User: I have a nanobody designed against a UPF0033 domain-containing protein from Gammaproteobacteria.

Target sequence: MSETADPTADAVTVDARDQRCPMPLLLAKRALMGLDPGAVLVVLATDPGSSRDFAAFAAIAGHQVETNYWSEGVLRHLITKGPLNV

Starting design: QVQLQESGGGLVQAGGSLRLSCAASGRTDDINRMGWYRQAPGKEREFVATISWNGITRYADSVKGRFTISRDNAKNTVYLQMNSLKPEDTAVYYCAAEALRRLSGNIYRGNIHRYWGQGTQVTVSS

A model of the two together, with the target as the first chain:
Amino acid sequence: MSETADPTADAVTVDARDQRCPMPLLLAKRALMGLDPGAVLVVLATDPGSSRDFAAFAAIAGHQVETNYWSEGVLRHLITKGPLNV
Amino acid sequence: QVQLQESGGGLVQAGGSLRLSCAASGRTDDINRMGWYRQAPGKEREFVATISWNGITRYADSVKGRFTISRDNAKNTVYLQMNSLKPEDTAVYYCAAEALRRLSGNIYRGNIHRYWGQGTQVTVSS
């Protein structure tokens, strides 16, 4: 019997550090296409414009997004895929 | 598990140079990025430099042009060449490694796991 203590333990991570906008969003969209609704994608980015891009995308596509600083200069976007597969 | 061993710290006069080394052992196949952080007395640990598995480097503004990070893939070792050292560079320098299981390209499984070395002291005197 396995236990899941961390909802991101099974997440897929996209490493988009040192990529300029819109590349972090494009990489995230590609990864999300392969995930089921409710699945979690973690995106690491250093371009501050990625926060605005993900917020806008999540609102349109019906995803949830939470953005936090992870370490100096790195944003960590936690995206939960919404019920509609868009 | 990943184990990190730093070496090369010491006492040096301002304007001098040091080269730090960090050797990784254990489960090194999952390491996708290695780097250096530093912590001066009374301050928080700060980012210095990082290098990705494909050689992309990033530096803190305070060290650009003076420090160079490089990697020897055959030895799973990273180096920090520190030139034109200033007293403000005095700190304990920590090697760090990020482990993520690669699936395809920039896509990985799981959360990033960051491992730390024990640190090596660098002291720059006037």
């Amino acid at each position: 019997m396995s236990e899941t203590a961390d909802p991101t333990a099974d997440a897929v991570t996209v490493d988009a550090r040192d990529q300029r906008c819109p590349m972090p969003l494009l990489l995230a969209k590609r990864a999300l296409m392969g995930l089921d609704p409710g699945a979690v994608l973690v995106v690491l980015a250093t371009d501050p414009g990625s926060s605005r891009d993900f917020a806008a995308f999540a609102a349109i596509a019906g995803h949830q997004v939470e953005t936090n600083y992870w370490s100096e200069g790195v944003l960590r976007h936690l995206i939960t895929k919404g019920p509609l597969n868009v | 598990q990943v184990q990190l061993q730093e070496s090369g710290g010491g006492l040096v006069q301002a304007g001098g140079s040091l080269r730090l080394s960090c050797a990784a052992s254990g489960r090194t196949d999952d390491i996708n990025r290695m780097g250096w952080y530093r912590q001066a007395p009374g301050k928080e640990r700060e980012f210095v430099a990082t290098i990705s598995w494909n050689g992309i480097t990033r530096y803190a503004d305070s060290v650009k042009g003076r420090f160079t990070i490089s990697r020897d893939n055959a030895k799973n070792t990273v180096y920090l060449q520190m030139n034109s050292l200033k007293p403000e560079d005095t700190a304990v320098y920590y090697c760090a490694a990020e482990a993520l299981r690669r699936l395809s390209g920039n896509i990985y499984r799981g959360n990033i796991h960051r491992y730390w070395g024990q640190g090596t002291q660098v002291t720059v005197s006037s």

How does it sit on the target?

Advisor: All structures and binding outcomes here come from computation, not measurement. Numbering runs sequentially along each chain, not by an antibody scheme.

The binder's CDR3 loop lies along a target strand, with Asn106, Tyr108 and Gly110 making backbone hydrogen bonds to target Asp15, Thr13 and Ala11. Binder Ile107 rests on a helix at target Ala31, and binder Ile112 on target Leu44 and Trp70. At a charged patch, binder Arg33 forms salt bridges with target Asp15 and Asp18, binder Arg58 with target Asp18, and binder Glu98 with target Arg17. This design is the initial parent, the best so far against which a candidate is judged.

User: Binder Asn54, in CDR2, has no lasting contact with the target. Could Asn54Asp weaken the interaction?

Advisor: Unlikely; predicted binding stays similar. Aspartate finds no partner either, which probably explains why the added charge matters little. The parent stays.

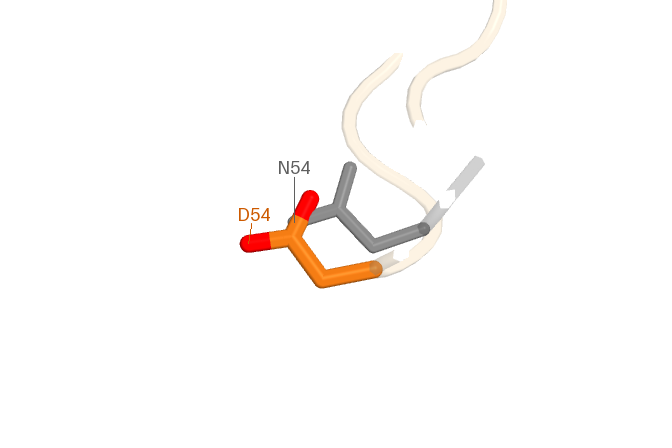
Asn54Asp, with the old side chain gray and the new one orange; target residues, blue in close-ups, are too distant to appear. The close-ups each come from a single predicted structure, whose polar contacts are dashed; the text follows the consensus of the predictions, so the two can differ.

User: Binder Asn106 and Tyr108 pair with the target strand, and the tyrosine also leans on target Asp15. Is Asn106Ser with Tyr108Ser an improvement over the parent?

Advisor: No, it's a predicted step backward. The candidate has no reliable placement on the target. Serine can make the same backbone bonds, so lost side-chain support may be the cause, though neither edit is isolated.

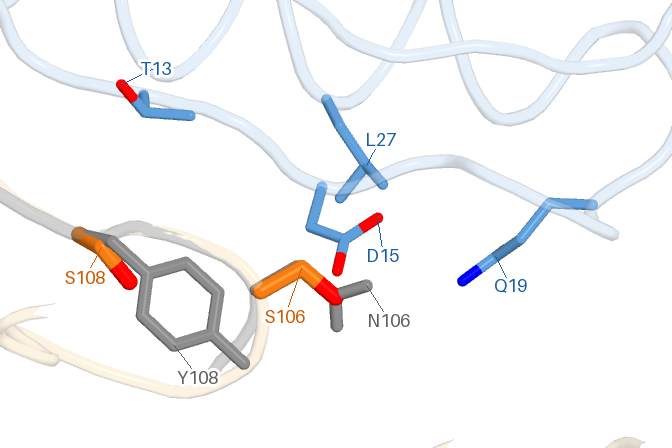
Asn106Ser and Tyr108Ser beside target Thr13, Asp15, Gln19 and Leu27.

User: Evaluate Asn106Ala alone against the parent.

Advisor: Binder Asn106 holds the backbone of target Asp15 through both its backbone and its side chain. The candidate probably underperforms the parent by a wide margin, and its position is uncertain. Alanine lacks the amide, which suggests that this side chain helps secure the strand pairing.

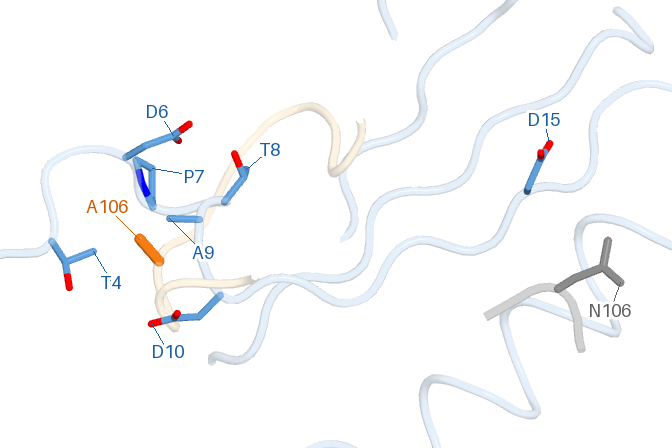
Asn106Ala laid onto the parent's pose, with target residues including Asp6, Thr8, Asp10 and Asp15.

User: Could Arg33Trp, Asn106Trp and Gly110Gln together weaken the interaction?

Advisor: Binder Arg33, in CDR1, bridges target Asp15 and Asp18, while the other two bond to the backbone at target Asp15 and Ala11. Yes, the edits are predicted to weaken it greatly, and no clear binding arrangement emerges. Lost salt bridges or extra bulk along the strand could each be responsible.

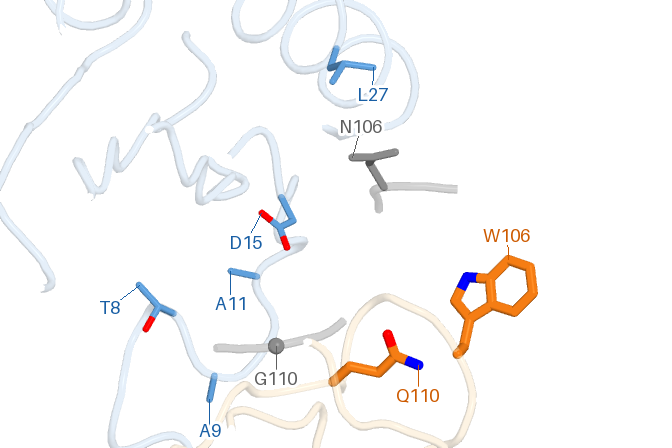
Gly110Gln and Asn106Trp overlaid on the parent's pose, with target Thr8, Ala9, Ala11, Asp15 and Leu27.

User: Binder Asn32 grazes target Asp15 and Arg17, binder Leu100 brushes target Thr13, and binder Ile107 sits on target Ala31. Is the Asn32Tyr, Leu100Ile and Ile107Leu candidate an improvement?

Advisor: No, it's modelled as a step backward, with no dependable contacts to explain why. The CDR3 swaps keep hydrophobicity but move a branch, so shape may matter; alternatively, tyrosine in CDR1 may crowd the charged patch.

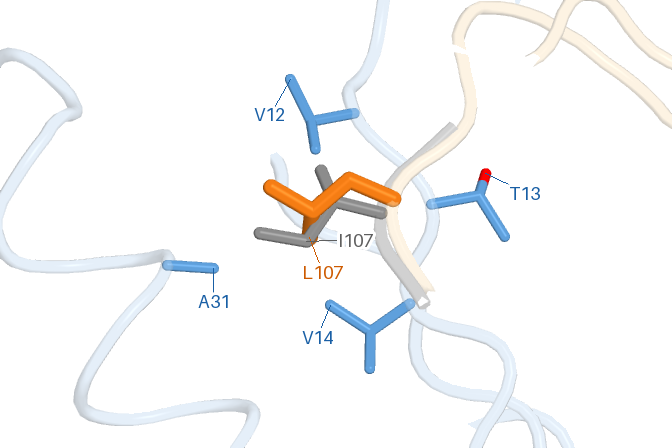
Ile107Leu with target Val12, Thr13, Val14 and Ala31.

User: Evaluate how Arg33Glu with Gly110Val affects the binder.

Advisor: The arginine pairs with target Asp15 and Asp18, and the glycine's backbone bonds to target Ala11 and Thr13. This candidate probably falls far short of the parent, and it finds no convincing fit. Glutamate would face like charges, and branched valine may distort the backbone where glycine fits. Either could account for the loss.

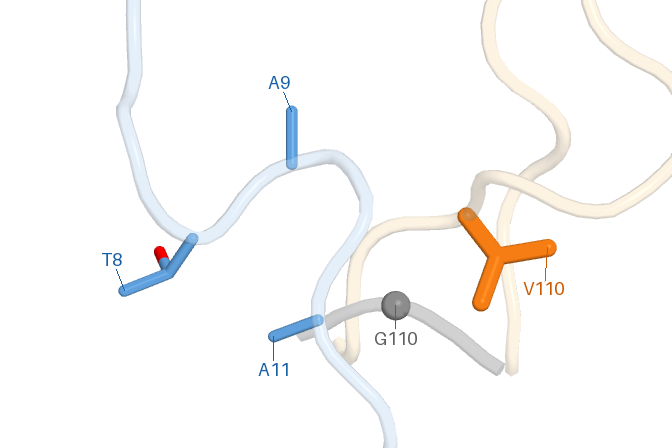
Gly110Val superimposed on the parent's pose, near target Thr8, Ala9 and Ala11.

User: Binder Arg114, in CDR3, lies against target Trp70 and hydrogen-bonds to target Ser71, but is near the target's positive Arg17. Could Arg114Leu weaken the interaction?

Advisor: Yes, weaker binding is expected, and the placement becomes doubtful. Leucine removes the like charge but cannot make the side-chain hydrogen bond, so arginine's contacts seem to outweigh any repulsion.

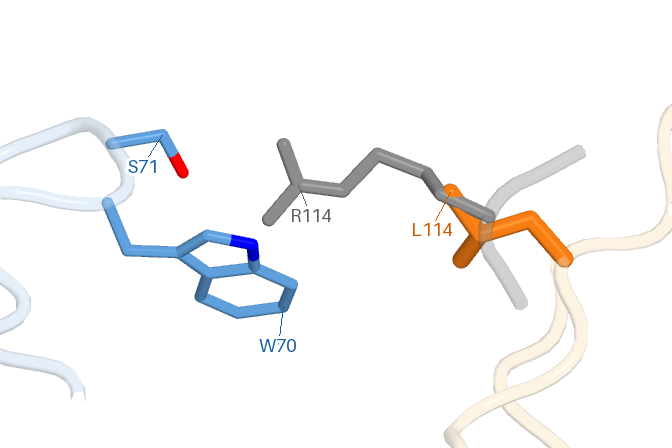
Arg114Leu next to target Trp70 and Ser71.

User: Binder Arg109, in CDR3, only skims target Asp10 and Ala11. Is Arg109Val an improvement?

Advisor: No, the prediction is a step backward, without a settled pose. Such light contacts don't explain the loss. Valine's branching close to the backbone may suit this part of the loop poorly.

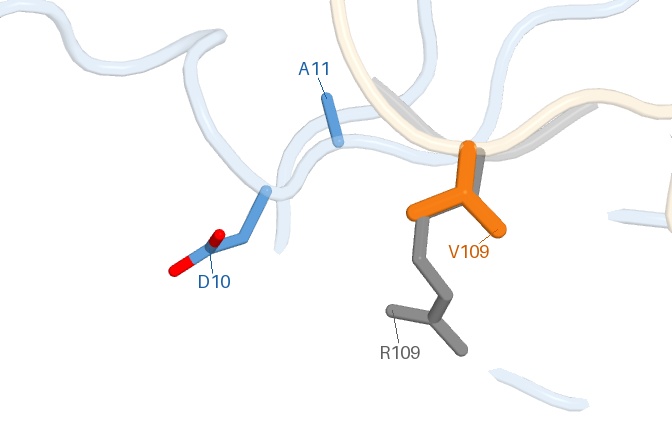
Arg109Val with target Asp10 and Ala11.

User: Evaluate Arg33Tyr, Ile112Glu and Arg114Tyr together.

Advisor: Binder Arg33 serves the target's acidic pair, binder Ile112 covers target Leu44 and Trp70, and binder Arg114 meets target Trp70 and Ser71. The candidate probably underperforms the parent badly. Its contacts cannot be assigned, but losing salt bridges and putting a charge on a hydrophobic patch are both plausible costs.

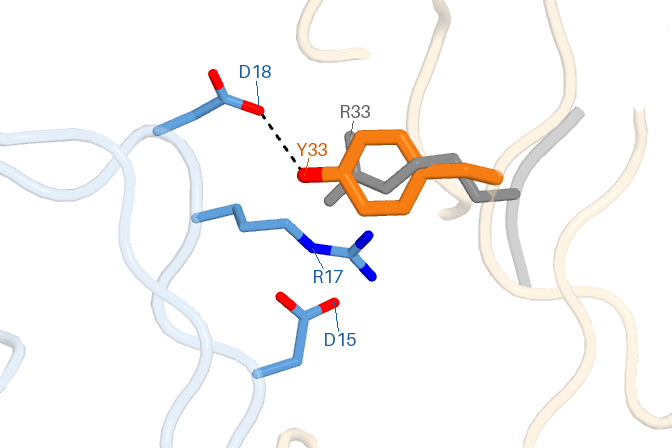
Arg33Tyr with target Asp15, Arg17 and Asp18.

User: Back at binder Asn106, which bonds to target Asp15, could Asn106Gly weaken the interaction?

Advisor: Yes, it is predicted to weaken it, leaving the binding geometry unresolved. Like alanine, glycine removes the amide, again suggesting that backbone bonding alone is insufficient here. The contacts don't say why glycine costs less.

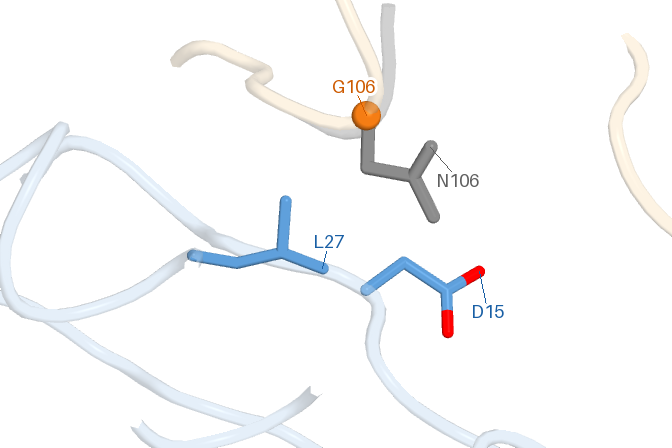
Asn106Gly beside target Asp15 and Leu27.

User: Is Asn106His with Ile112Thr and Arg114Lys an improvement?

Advisor: The asparagine bonds to target Asp15, while the isoleucine and arginine share target Trp70 and reach target Leu44 and Ser71, respectively. No, it's a computed step backward, with no trustworthy pose. Threonine offers less hydrophobic surface, and lysine keeps the charge without arginine's flat head, but any of the edits may contribute. The starting design remains the parent.

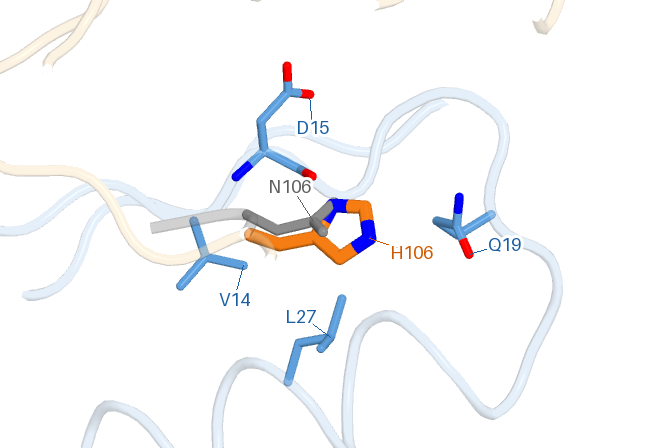
Asn106His among target Val14, Asp15, Gln19 and Leu27.

User: Evaluate Asn54Asp, Ile56Asn and Asn106Tyr against the parent.

Advisor: Binder Asn54 has no regular partner, its CDR2 neighbor Ile56 rests on target Asp18, and binder Asn106 bonds to target Asp15. The candidate probably outperforms the parent, so all three edits carry forward.

Binder Tyr106 keeps the backbone bond to target Asp15, while neither new CDR2 residue makes a steady contact. The amide at 106 is therefore dispensable, perhaps because a ring near target Leu27 supplies other support. Asn54Asp alone is neutral, which points toward the other two edits without separating them.

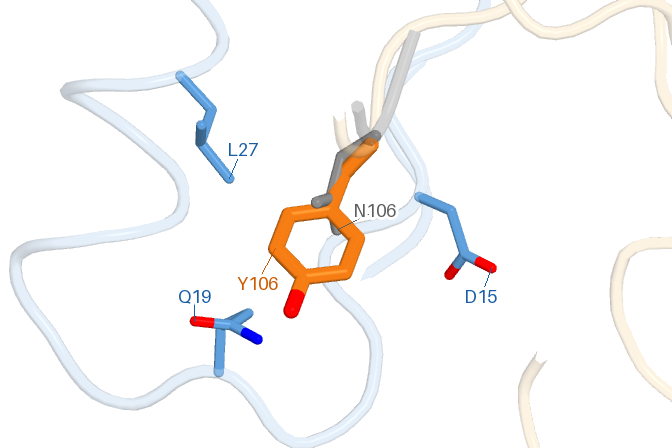
Asn106Tyr with target Asp15, Gln19 and Leu27.

User: Binder Tyr106 and Gly110 pair with the target backbone, and binder Ile107 touches target Ala31. Could Tyr106Asn, Ile107Trp and Gly110Met weaken the interaction?

Advisor: Yes, a large loss is predicted, with no well-defined complex. Asparagine serves at 106 in the starting design, so crowding from tryptophan or methionine plausibly adds to any cost of that reversal.

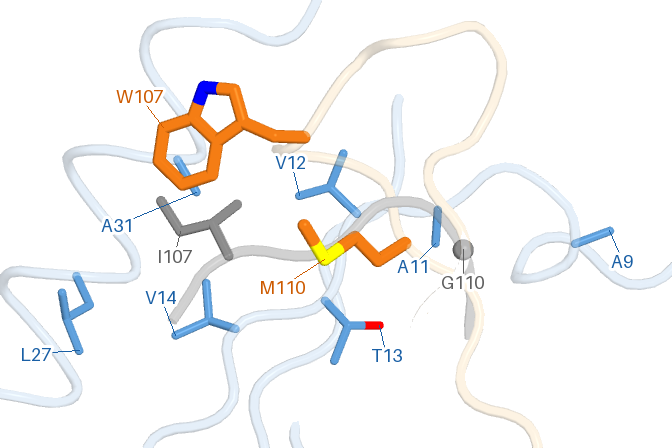
Gly110Met and Ile107Trp laid onto the parent's pose, with target residues including Ala11, Thr13, Leu27 and Ala31.

User: In CDR3, binder Gly105 has no consistent contact, and binder Arg109 just reaches target Ala11. Is Gly105Pro with Arg109Leu an improvement?

Advisor: Yes, a predicted improvement, and it becomes the parent. The proline brushes target Leu27 and the leucine grazes target Ala11. Elsewhere, binder Leu103 gains packing against target Val12, binder Ile107 against target Arg30, and binder Arg58 bonds to the backbone of target Glu72, although binder Arg114 leaves target Trp70.

Proline may stiffen the loop in a useful shape. Leucine branches farther from the backbone than valine and may be better tolerated, but neither edit can take sole credit.

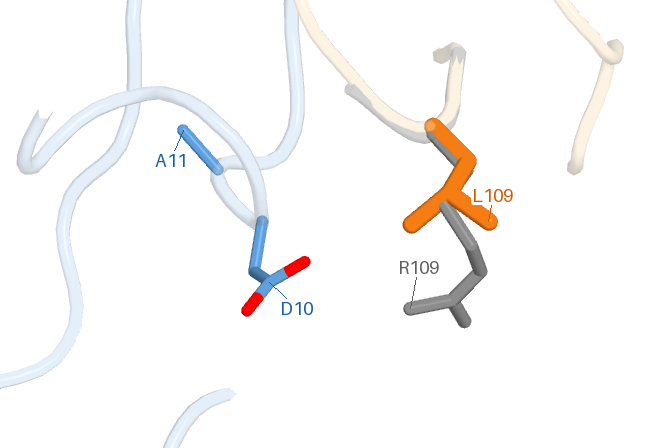
Arg109Leu near target Asp10 and Ala11.

User: Binder Ser52, in CDR2, lightly touches target Asp18. Evaluate Ser52Asn.

Advisor: It probably outperforms the parent and is carried forward. Asparagine makes glancing contact with both target Asp15 and Asp18. Binder Arg114 regains target Trp70 and bonds to target Ser71, while binder Asn111 loses a bond to the backbone of target Thr8. The longer polar side chain may subtly adjust the seating, though its own contacts explain little.

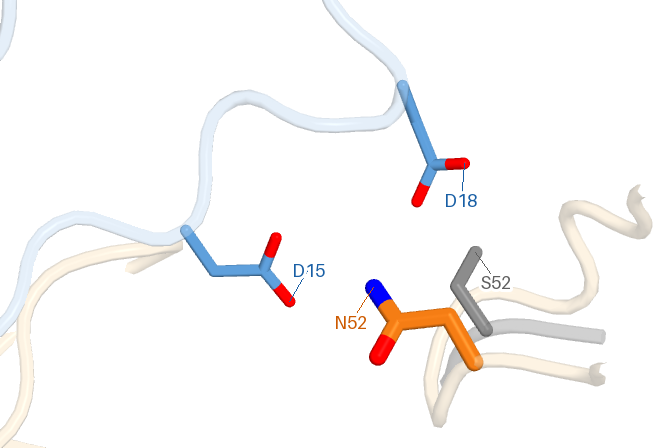
Ser52Asn beside target Asp15 and Asp18.

User: Binder Asn52 skims those aspartates, and binder Tyr106 bonds to target Asp15 and now rests on target Leu27. Could Asn52Ser with Tyr106Phe weaken the interaction?

Advisor: Yes, it is expected to weaken it sharply. Phenylalanine keeps both contacts and adds target Gln19, but serine reaches only target Asp18, and binder Arg114 loses its bond to target Ser71. Undoing Ser52Asn probably explains part of the drop. Its size suggests that the tyrosine hydroxyl matters too, although no contact shows how.

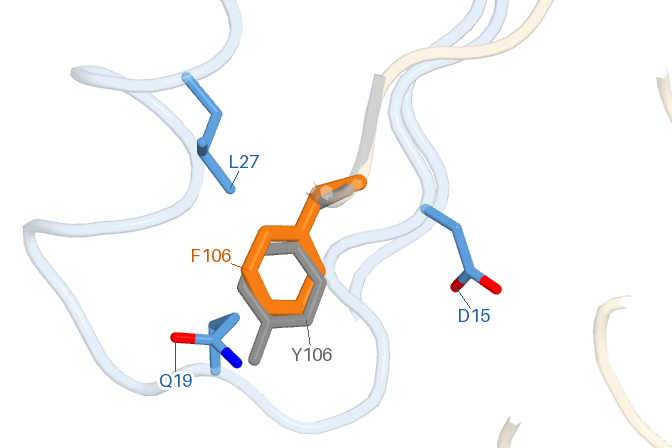
Tyr106Phe with target Asp15, Gln19 and Leu27.

User: Which design comes out best, and what does this target want?

Advisor: The best carries Ser52Asn, Asn54Asp, Ile56Asn, Gly105Pro, Asn106Tyr and Arg109Leu. It is predicted to bind far better than the start, with a confidently modelled interface.

Final design: QVQLQESGGGLVQAGGSLRLSCAASGRTDDINRMGWYRQAPGKEREFVATINWDGNTRYADSVKGRFTISRDNAKNTVYLQMNSLKPEDTAVYYCAAEALRRLSPYIYLGNIHRYWGQGTQVTVSS

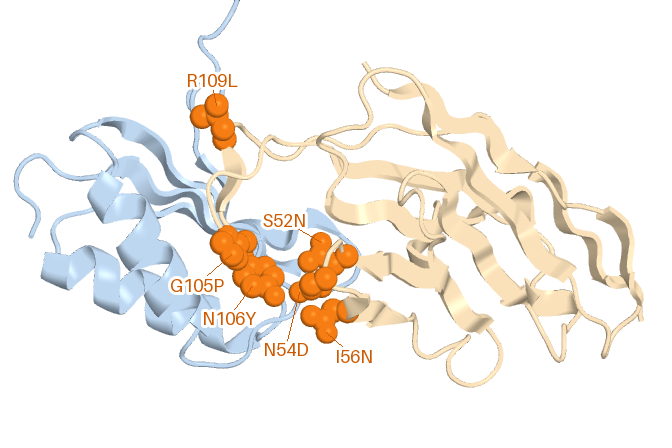
The final complex, with the target pale blue, the binder pale orange and side chains that differ from the start as orange spheres.

The predictions favor a CDR3 that pairs through binder Tyr106, Tyr108 and Gly110 with the backbone of target Asp15, Thr13 and Ala11. Hydrophobic contacts flank it: binder Leu103 on target Val12, binder Tyr106 on target Leu27, binder Ile107 on target Arg30 and Ala31, and binder Ile112 on target Leu44 and Trp70. Binder Pro105 and Leu109 are favored as a pair.

They also favor complementary polar groups: binder Arg33 and Asn52 by target Asp15 and Asp18, binder Glu98 against target Arg17, binder Asn111 bonding to target Thr8 and Arg76, and binder Arg114 spanning target Trp70, Ser71 and Glu72.

In the binder, they argue against alanine or glycine at 106, valine at 109 and leucine at 114. Every candidate replacing Arg33 or Gly110 fares far worse, though always alongside other edits, so keeping that positive charge and that glycine is the cautious choice.